# Substitutions in a minibinder against a Nocardioides 2'-5' RNA ligase family protein

The target is a 2'-5' RNA ligase family protein from Nocardioides.

Target sequence: MAVVTRMHSIELLPDAAGHDLVRADWTALTDAGLPSLADNTNASNAPHVTVVGAPSITAEHERLAVDLVAPMLPLTARVSGLGVLEGKRGRRALARLVEAPDPFVEAVLRLREAVGDRRYGGWLPHLSASLRLRPEQLGPALDALPDLEDATVTFTVLRRWDPEAGETRDLWSAPAR

Starting binder: MAEEFVLPPSATPPDGAATAVELDDGKVINITFELRNGKRVYFIEESDEPVPADGPVPVRIYR

Here is the predicted structure of the unmutated complex.
Amino acid sequence: MAVVTRMHSIELLPDAAGHDLVRADWTALTDAGLPSLADNTNASNAPHVTVVGAPSITAEHERLAVDLVAPMLPLTARVSGLGVLEGKRGRRALARLVEAPDPFVEAVLRLREAVGDRRYGGWLPHLSASLRLRPEQLGPALDALPDLEDATVTFTVLRRWDPEAGETRDLWSAPAR
Amino acid sequence: MAEEFVLPPSATPPDGAATAVELDDGKVINITFELRNGKRVYFIEESDEPVPADGPVPVRIYR
């Protein structure tokens, strides 16, 4: 049995409106008979943007994330455009791309450097809809997704994902209104 | 040279634009843009070689 080291992460979760916007993408793909993140039935499965991922994330990394990122929450970011990224075994991931304000991006890049996450040579914030489309499914997936020309999403929670424990833990939450 | 970049998804490049971002290991990330099915789509792939392009995808390099 080969055990692949699971990716620990720190994530941004949207408010209710942003959650619903992303869930609409998942639902649209599922209704079209396509793979979507709705297929994941884990209780921790929620719309999110990954801030940083690594084979391990320490308590010191978590404190740094709270120090650098949490003061900027709630964070309103733009959602515009679609990313098609490489997935496993020739599959494609499909996600909405996120544009965050420069000071927030700078804070995230400092955190990623400290943790050692060098993926993408930087940070490519995105809200995934599917992780495993076959190449021929991309066209139908694009047709199924709701049109978004220039939307915003507000992120309110900084959350730790521990894949070895199978648990999430909120590191910081913006106050509810 | 480790240059960090942020893709600015609100900007619309010309159809068929591409940019390559060099990684530390000698590979590149190719970002290509298409208007496809009425949507702005960015294809993001790691590769050994940059793709040819008619013009750049605008990316911000943070140092």
């Amino acid at each position: 049995m080969a055990v692949v080291t699971r990716m620990h992460s720190i994530e941004l979760l949207p408010d209710a409106a942003g959650h619903d916007l992303v869930r609409a993408d998942w639902t649209a793909l599922t209704d079209a008979g396509l793979p979507s993140l709705a297929d994941n039935t884990n209780a921790s499965n929620a719309p999110h943007v990954t801030v940083v991922g690594a084979p391990s994330i320490t308590a010191e990394h978590e404190r740094l994330a709270v120090d650098l990122v949490a003061p900027m929450l709630p964070l309103t970011a733009r959602v515009s455009g679609l990313g098609v990224l490489e997935g496993k075994r020739g599959r494609r991931a499909l996600a909405r791309l996120v544009e965050a304000p420069d000071p927030f991006v700078e804070a995230v890049l400092r955190l990623r450097e400290a943790v050692g996450d060098r993926r993408y040579g930087g940070w490519l914030p995105h809200l995934s809809a599917s992780l495993r489309l076959r190449p021929e499914q991309l066209g139908p997936a694009l047709d199924a997704l709701p049109d978004l020309e220039d939307a915003t999403v507000t992120f309110t929670v900084l959350r730790r994902w521990d894949p070895e424990a199978g648990e999430t833990r909120d590191l910081w939450s913006a106050p509810a209104r | 040279m480790a240059e960090e970049f942020v893709l600015p998804p609100s900007a619309t490049p010309p159809d068929g634009a591409a940019t390559a971002v060099e990684l530390d290991d000698g590979k590149v990330i190719n970002i290509t843009f298409e208007l496809r099915n009425g949507k702005r789509v960015y294809f993001i792939e790691e590769s050994d070689e940059p793709v040819p392009a008619d013009g750049p995808v605008p990316v911000r390099i943070y140092r």

All structures and binding outcomes here are predictions from modelling, not measurements.

## The pairing strand

Step 1 is I44G, in the binder's fourth strand, which pairs with a target strand. I44 forms a backbone hydrogen bond with target V84 and rests its side chain against target L124. The substitution is predicted to impair binding greatly. Glycine keeps the backbone bond but loses L124, and the binder shifts. The likely costs are lost hydrophobic burial and a more flexible strand.

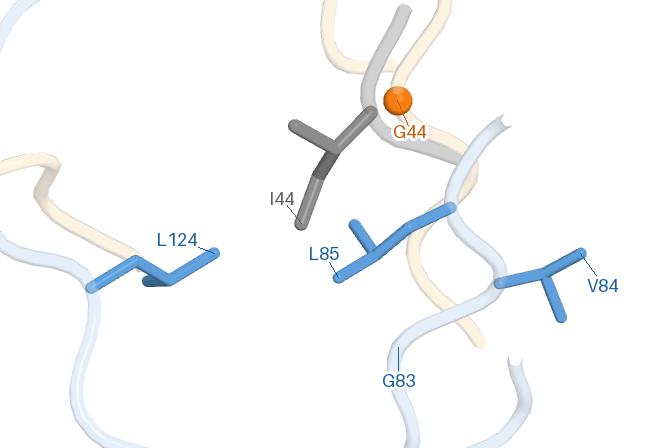
I44G beside target V84, L85 and L124, with the old side chain gray, the new one orange and target residues blue. The close-ups each come from a single predicted structure, whose polar contacts are dashed; the discussion ignores those that don't recur across predictions.

Step 2, V41R, replaces a valine that touches target L142. It ranks far below the starting design, which remains the current lead. Arginine still reaches L142, but the pose moves, and binder K39 loses its contact with target L82 and its hydrogen bond to the L142 backbone. A long, charged side chain probably fits poorly among these leucines.

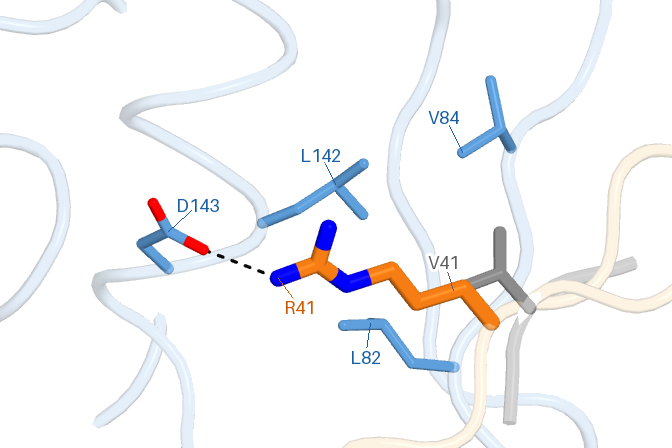
V41R with target L82, V84, L142 and D143.

Step 3 is Y42I. The tyrosine bonds through its backbone to target L82 and V84 and lies against target L97. The ranking is essentially unchanged, and the lead stands. Isoleucine preserves all these interactions in a shifted pose, suggesting that a branched hydrophobic residue can stand in for tyrosine.

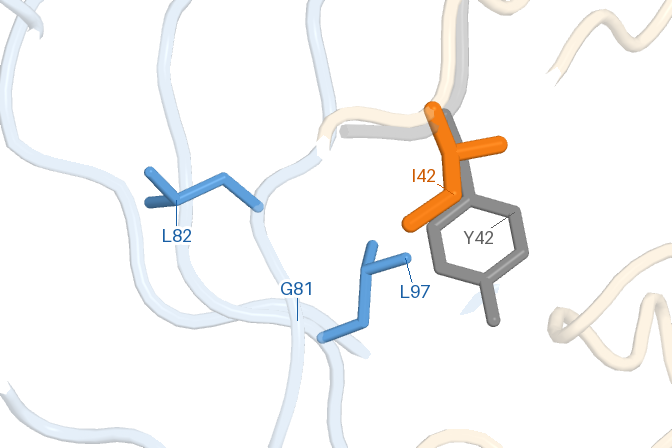
Y42I with target G81, L82 and L97.

## Near the target's Y120 loop

Step 4, L23H, changes a second-strand leucine that only grazes target Y120 and G121. The calculation is indifferent, so L23 stays. Histidine sits more firmly against both and hydrogen bonds to the G121 backbone, but binder R40 loses its hold on target S80 and G81. Gains and losses may cancel.

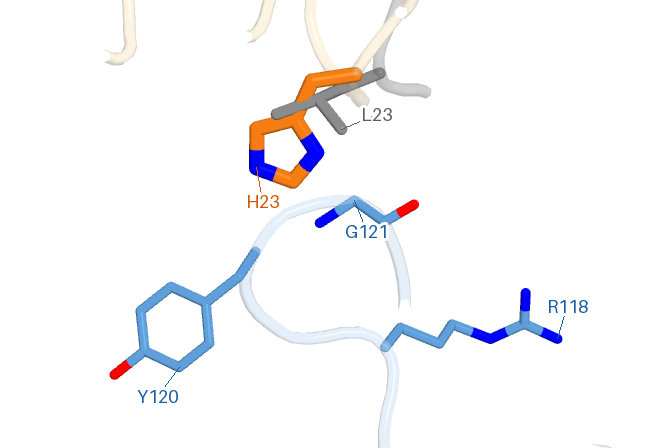
L23H with target R118, Y120 and G121.

Step 5 is E3R, near the binder's N-terminus, where glutamate brushes target G121. It ranks about level with the lead and is not kept. Arginine finds no stable partner, so charge at this peripheral position seems to matter little.

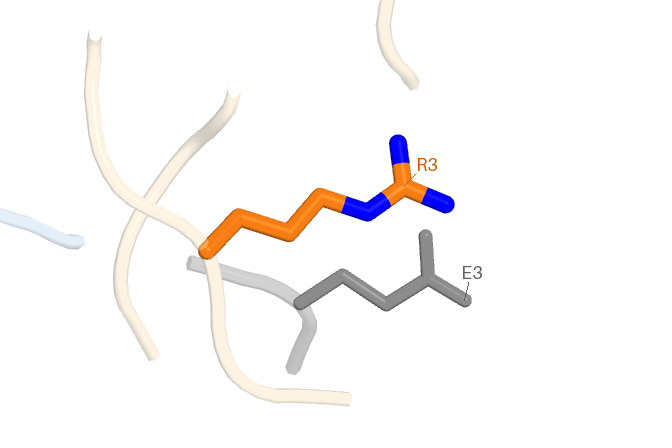
E3R, with the old binder laid onto the new pose and no target residue near enough to draw.

## The pairing strand near target V84 and E86

Step 6, F43H, replaces a phenylalanine that contacts target V84 and L138. It is predicted to improve binding and becomes the current lead. Histidine touches only V84, while binder R36 gains a salt bridge with target D143, K39 bonds to the D143 backbone, and V41 reaches target L82. The smaller ring may let these neighbours settle better; its own contacts do not explain the gain.

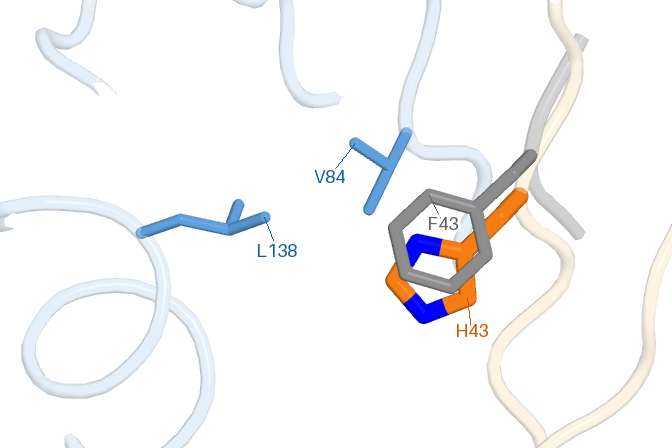
F43H with target V84 and L138.

Step 7 is E45T. The glutamate lies against target E86, putting two negative charges close together. The variant ranks lower and is set aside. Threonine keeps the contact without the repulsion, but binder R40 loses a salt bridge with target D150 and approaches the like-charged target R78. Those distant changes may outweigh the local relief.

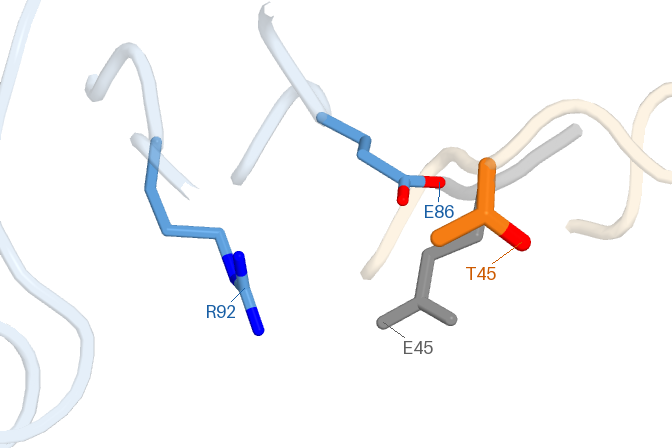
E45T with target E86 and R92.

## The first strand and the pairing strand

Step 8 combines E4K/P8D/Y42F/E45T. In the lead, E4 has no lasting target contact, P8 makes a backbone hydrogen bond to target R78, Y42 pairs with target L82 and V84 and touches L97, and E45 meets target E86. The calculation favors the combination, and all four substitutions enter the current lead.

K4 now lies against target L109 and E113 and forms a salt bridge with E113. Lysine suits such a site, offering a hydrocarbon stem for the leucine and a positive tip for the glutamate. F42 retains the tyrosine's contacts, T45 stays against E86, and D8 sits near the like-charged target E99. K4 is a plausible contributor, but this step cannot apportion credit, and it includes E45T, which was disfavored alone.

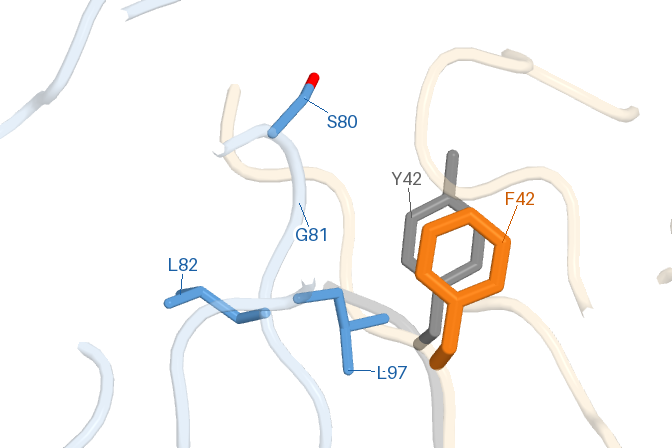
Y42F with target S80, G81, L82 and L97.

Step 9, K4I, replaces that lysine on target L109 and E113. It is predicted to impair binding, so K4 stays. Isoleucine keeps L109 but loses E113. Binder F5 also loses a backbone bond to target G121, and binder D24 its salt bridge with target R118. Hydrophobic contact alone appears insufficient at position 4.

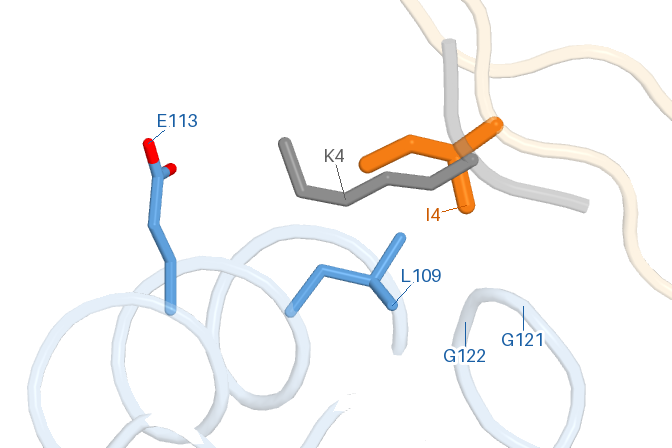
K4I with target L109, E113, G121 and G122.

Step 10 is F5H/L23M/R36D/F42Y. F5 makes backbone bonds with target G121 and W123, L23 skims G121, R36 engages target G139, L142 and D143, and F42 holds the strand pairing and target L97. The set ranks below the lead. M23 settles against G121 and Y42 keeps its contacts, but H5 disengages and D36 faces D143 with the same charge. The pose shifts, and K4 leaves its site. Charge repulsion and lost backbone bonds are both reasonable suspects.

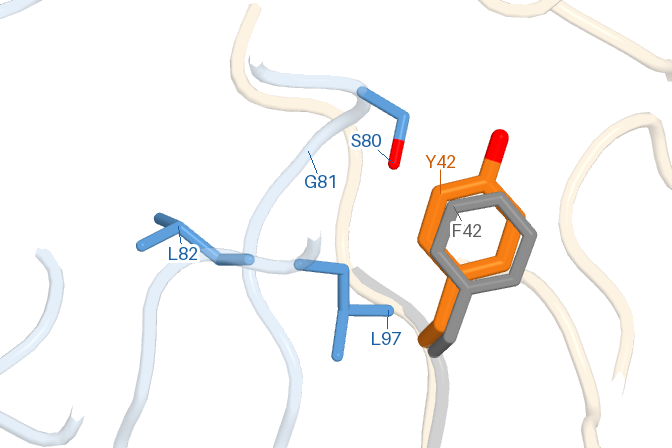
F42Y with target S80, G81, L82 and L97.

Step 11 is D8P/R40K/F42L/Y62W. D8 is near target E99, R40 hydrogen bonds to target S80 and pairs with L82, and F42 covers target L97. Y62, in the last strand, bonds to target D102 and lies along D102, V105, E106 and L109 on a helix. The calculation strongly disfavors this variant. L42 keeps its contacts and P8 grazes S80 and E99, but K40 loses the S80 bond and W62 has no stable contact. The binder moves, taking K4 off E113. Losing the helix contacts may matter most, though no substitution is isolated.

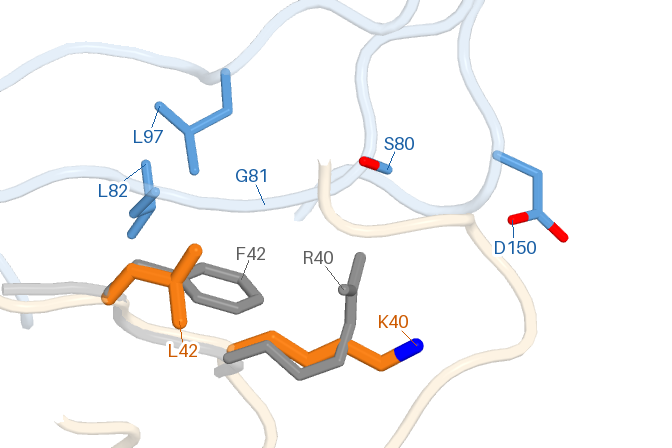
F42L and R40K with target S80, G81, L82, L97 and D150.

## The third and fifth strands

Step 12, L35N, alters a third-strand residue with no consistent target contact. Predicted binding is about the same, and L35 is retained. Asparagine makes no steady contact either, as expected for a position outside the interface.

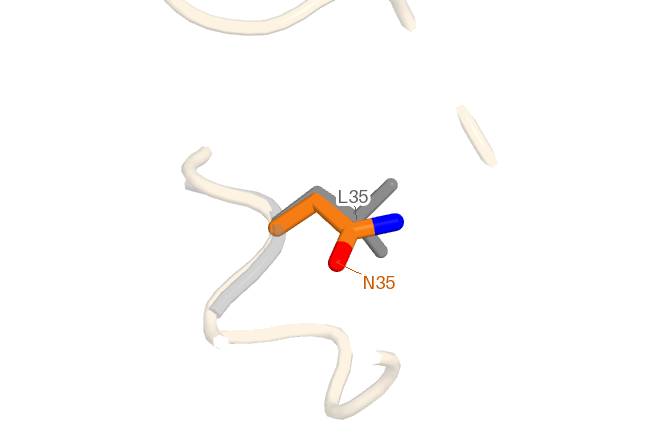
L35N, with no target residue close enough to show.

Step 13 is Y62H, replacing the tyrosine that spans the target helix from D102 to L109. It ranks lower than the lead. Histidine still touches D102, V105 and L109, but loses E106 and the hydrogen bond to D102. Tyrosine's reach and hydroxyl probably suit this mixed polar and hydrophobic surface; neither histidine nor the tryptophan of step 11 reproduces its contacts.

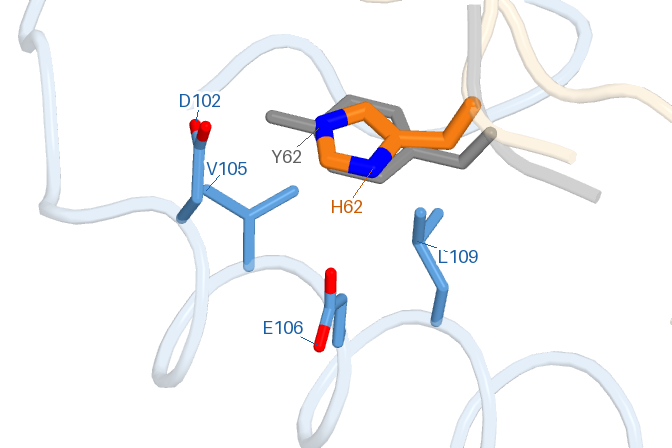
Y62H with target D102, V105, E106 and L109.

## Across the binder's sheet

Step 14, F5L, changes the residue whose backbone bonds to target G121 and W123. The calculation disfavors it. Both bonds survive, although neighbouring K4 no longer lies against target E113. The ring may help position the first strand, but the contacts explain little.

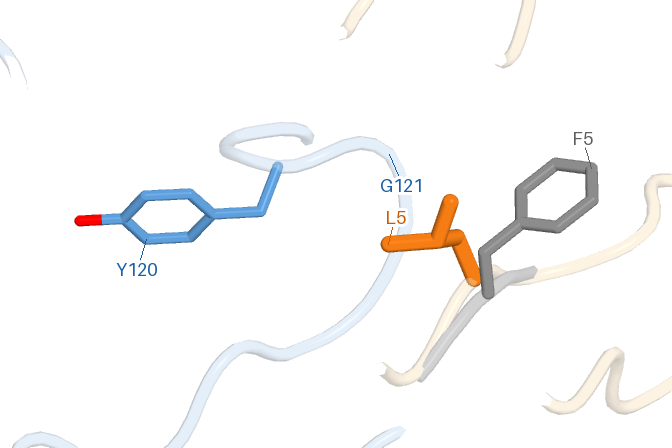
F5L with target Y120 and G121.

Step 15 is F42A/I44Y/E46G/Y62V. F42 and I44 pair with the target strand and cover target L97 and L124, E46 makes a backbone bond to target E86, and Y62 lies on the helix. The variant ranks far lower. The model cannot place it reliably, so no new contacts can be read. Disturbing several anchors at once is the probable cause.

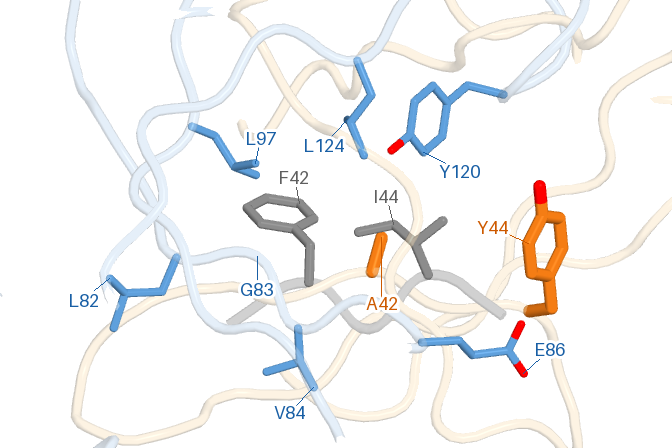
I44Y and F42A laid onto the earlier design's pose, with target residues including L82, V84, L97 and L124.

Step 16 is E3R/L7G/R36H/R40K. E3 brushes target G121, L7 touches target L124, R36 forms the salt bridge with target D143, and R40 bonds to target S80. The set is predicted to impair binding. R3 and G7 have no stable contacts, and K40 keeps only its backbone pairing. H36 retains target L142 but has a hydrogen bond to D143 in place of the salt bridge. The pose shifts and K4 again leaves its site, so several losses may add up.

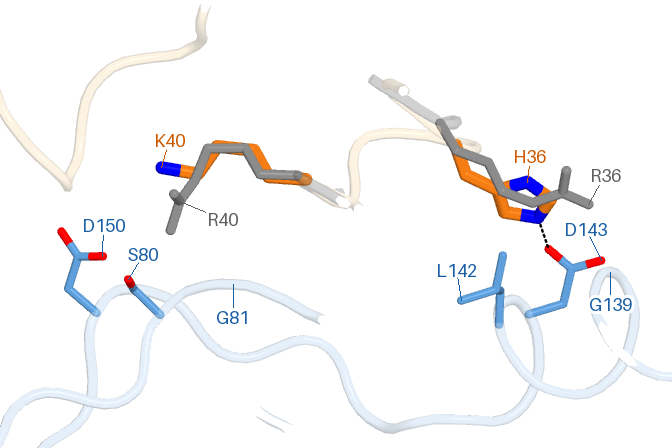
R36H and R40K with target S80, G139, L142, D143 and D150.

Step 17 is K4V/F5L/D24E/R36H. K4, D24 and R36 form salt bridges with target E113, R118 and D143, respectively, while F5 pairs with target G121 and W123. This combination also ranks below the lead. V4 touches target L109 and G122, L5 only skims the loop, E24 has no steady partner, and H36 again contacts L142 and hydrogen bonds to D143. The lost salt bridges and backbone bonds likely share the cost.

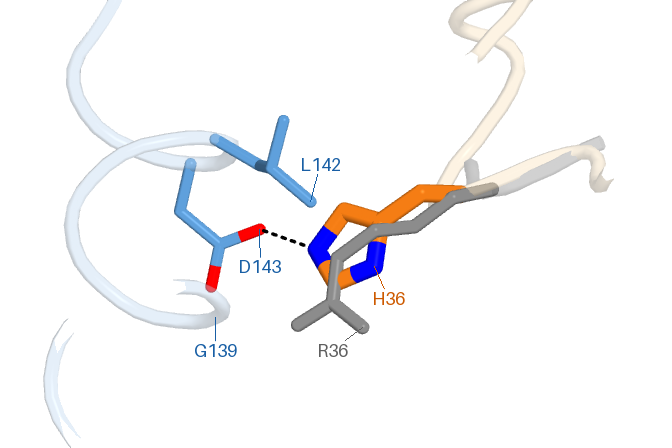
R36H with target G139, L142 and D143.

Step 18, F42M, replaces the phenylalanine that pairs with target L82 and V84 and covers L97. It is disfavored, and F42 stays. Methionine keeps the same contacts, so they do not explain the drop. Since isoleucine matched tyrosine earlier, methionine's flexibility is a likelier reason than the missing ring.

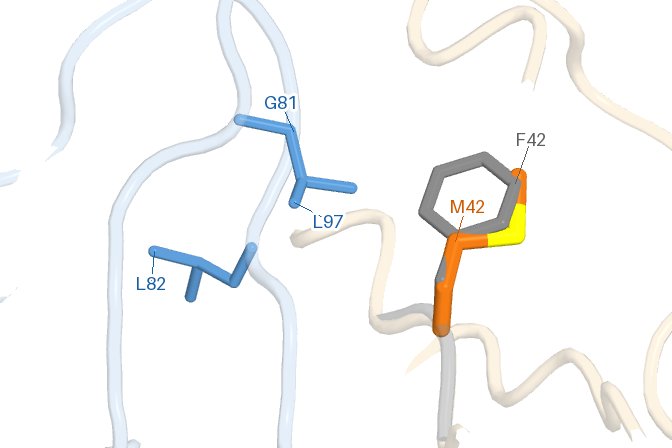
F42M with target G81, L82 and L97.

## The whole interface

The best design is the lead from step 8, carrying E4K/P8D/Y42F/F43H/E45T. It ranks far above the starting design, and its interface is predicted with confidence.

Final binder: MAEKFVLDPSATPPDGAATAVELDDGKVINITFELRNGKRVFHITESDEPVPADGPVPVRIYR

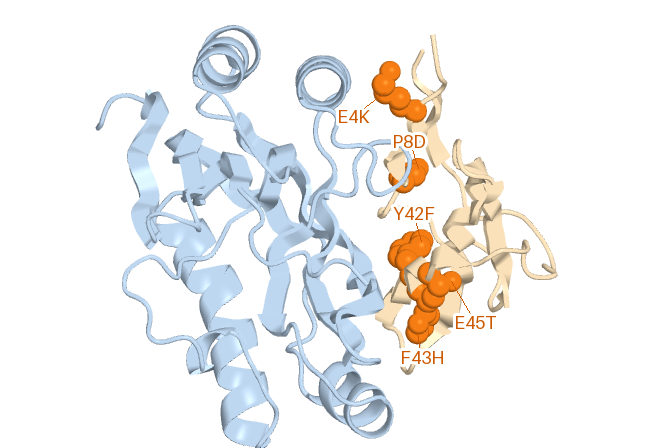
The final complex, with the target pale blue, the binder pale orange and side chains that differ from the start as orange spheres.

The predictions favor a binder that pairs its strand with target L82 and V84 and covers the nearby leucines. That means a compact hydrophobic residue at binder position 41 for L82 and L142, a fairly rigid one at 42 for L97, and isoleucine at 44 for L124. Histidine is preferred to phenylalanine at 43.

Around this core, the calculation favors lysine at binder position 4 for target L109 and E113, phenylalanine at 5, and tyrosine at 62 along the D102 helix. Binder R36, R40 and D24 are well matched to target D143, S80 and R118, though they were changed only in combinations. Positions 3, 23 and 35 tolerate the single substitutions tried.

The predictions argue against glycine at 44, arginine at 41, methionine at 42 and, less certainly, an acid facing target D143. Relieving a charge repulsion or adding a hydrogen bond does not guarantee a higher rank, since contacts elsewhere can be lost in the process.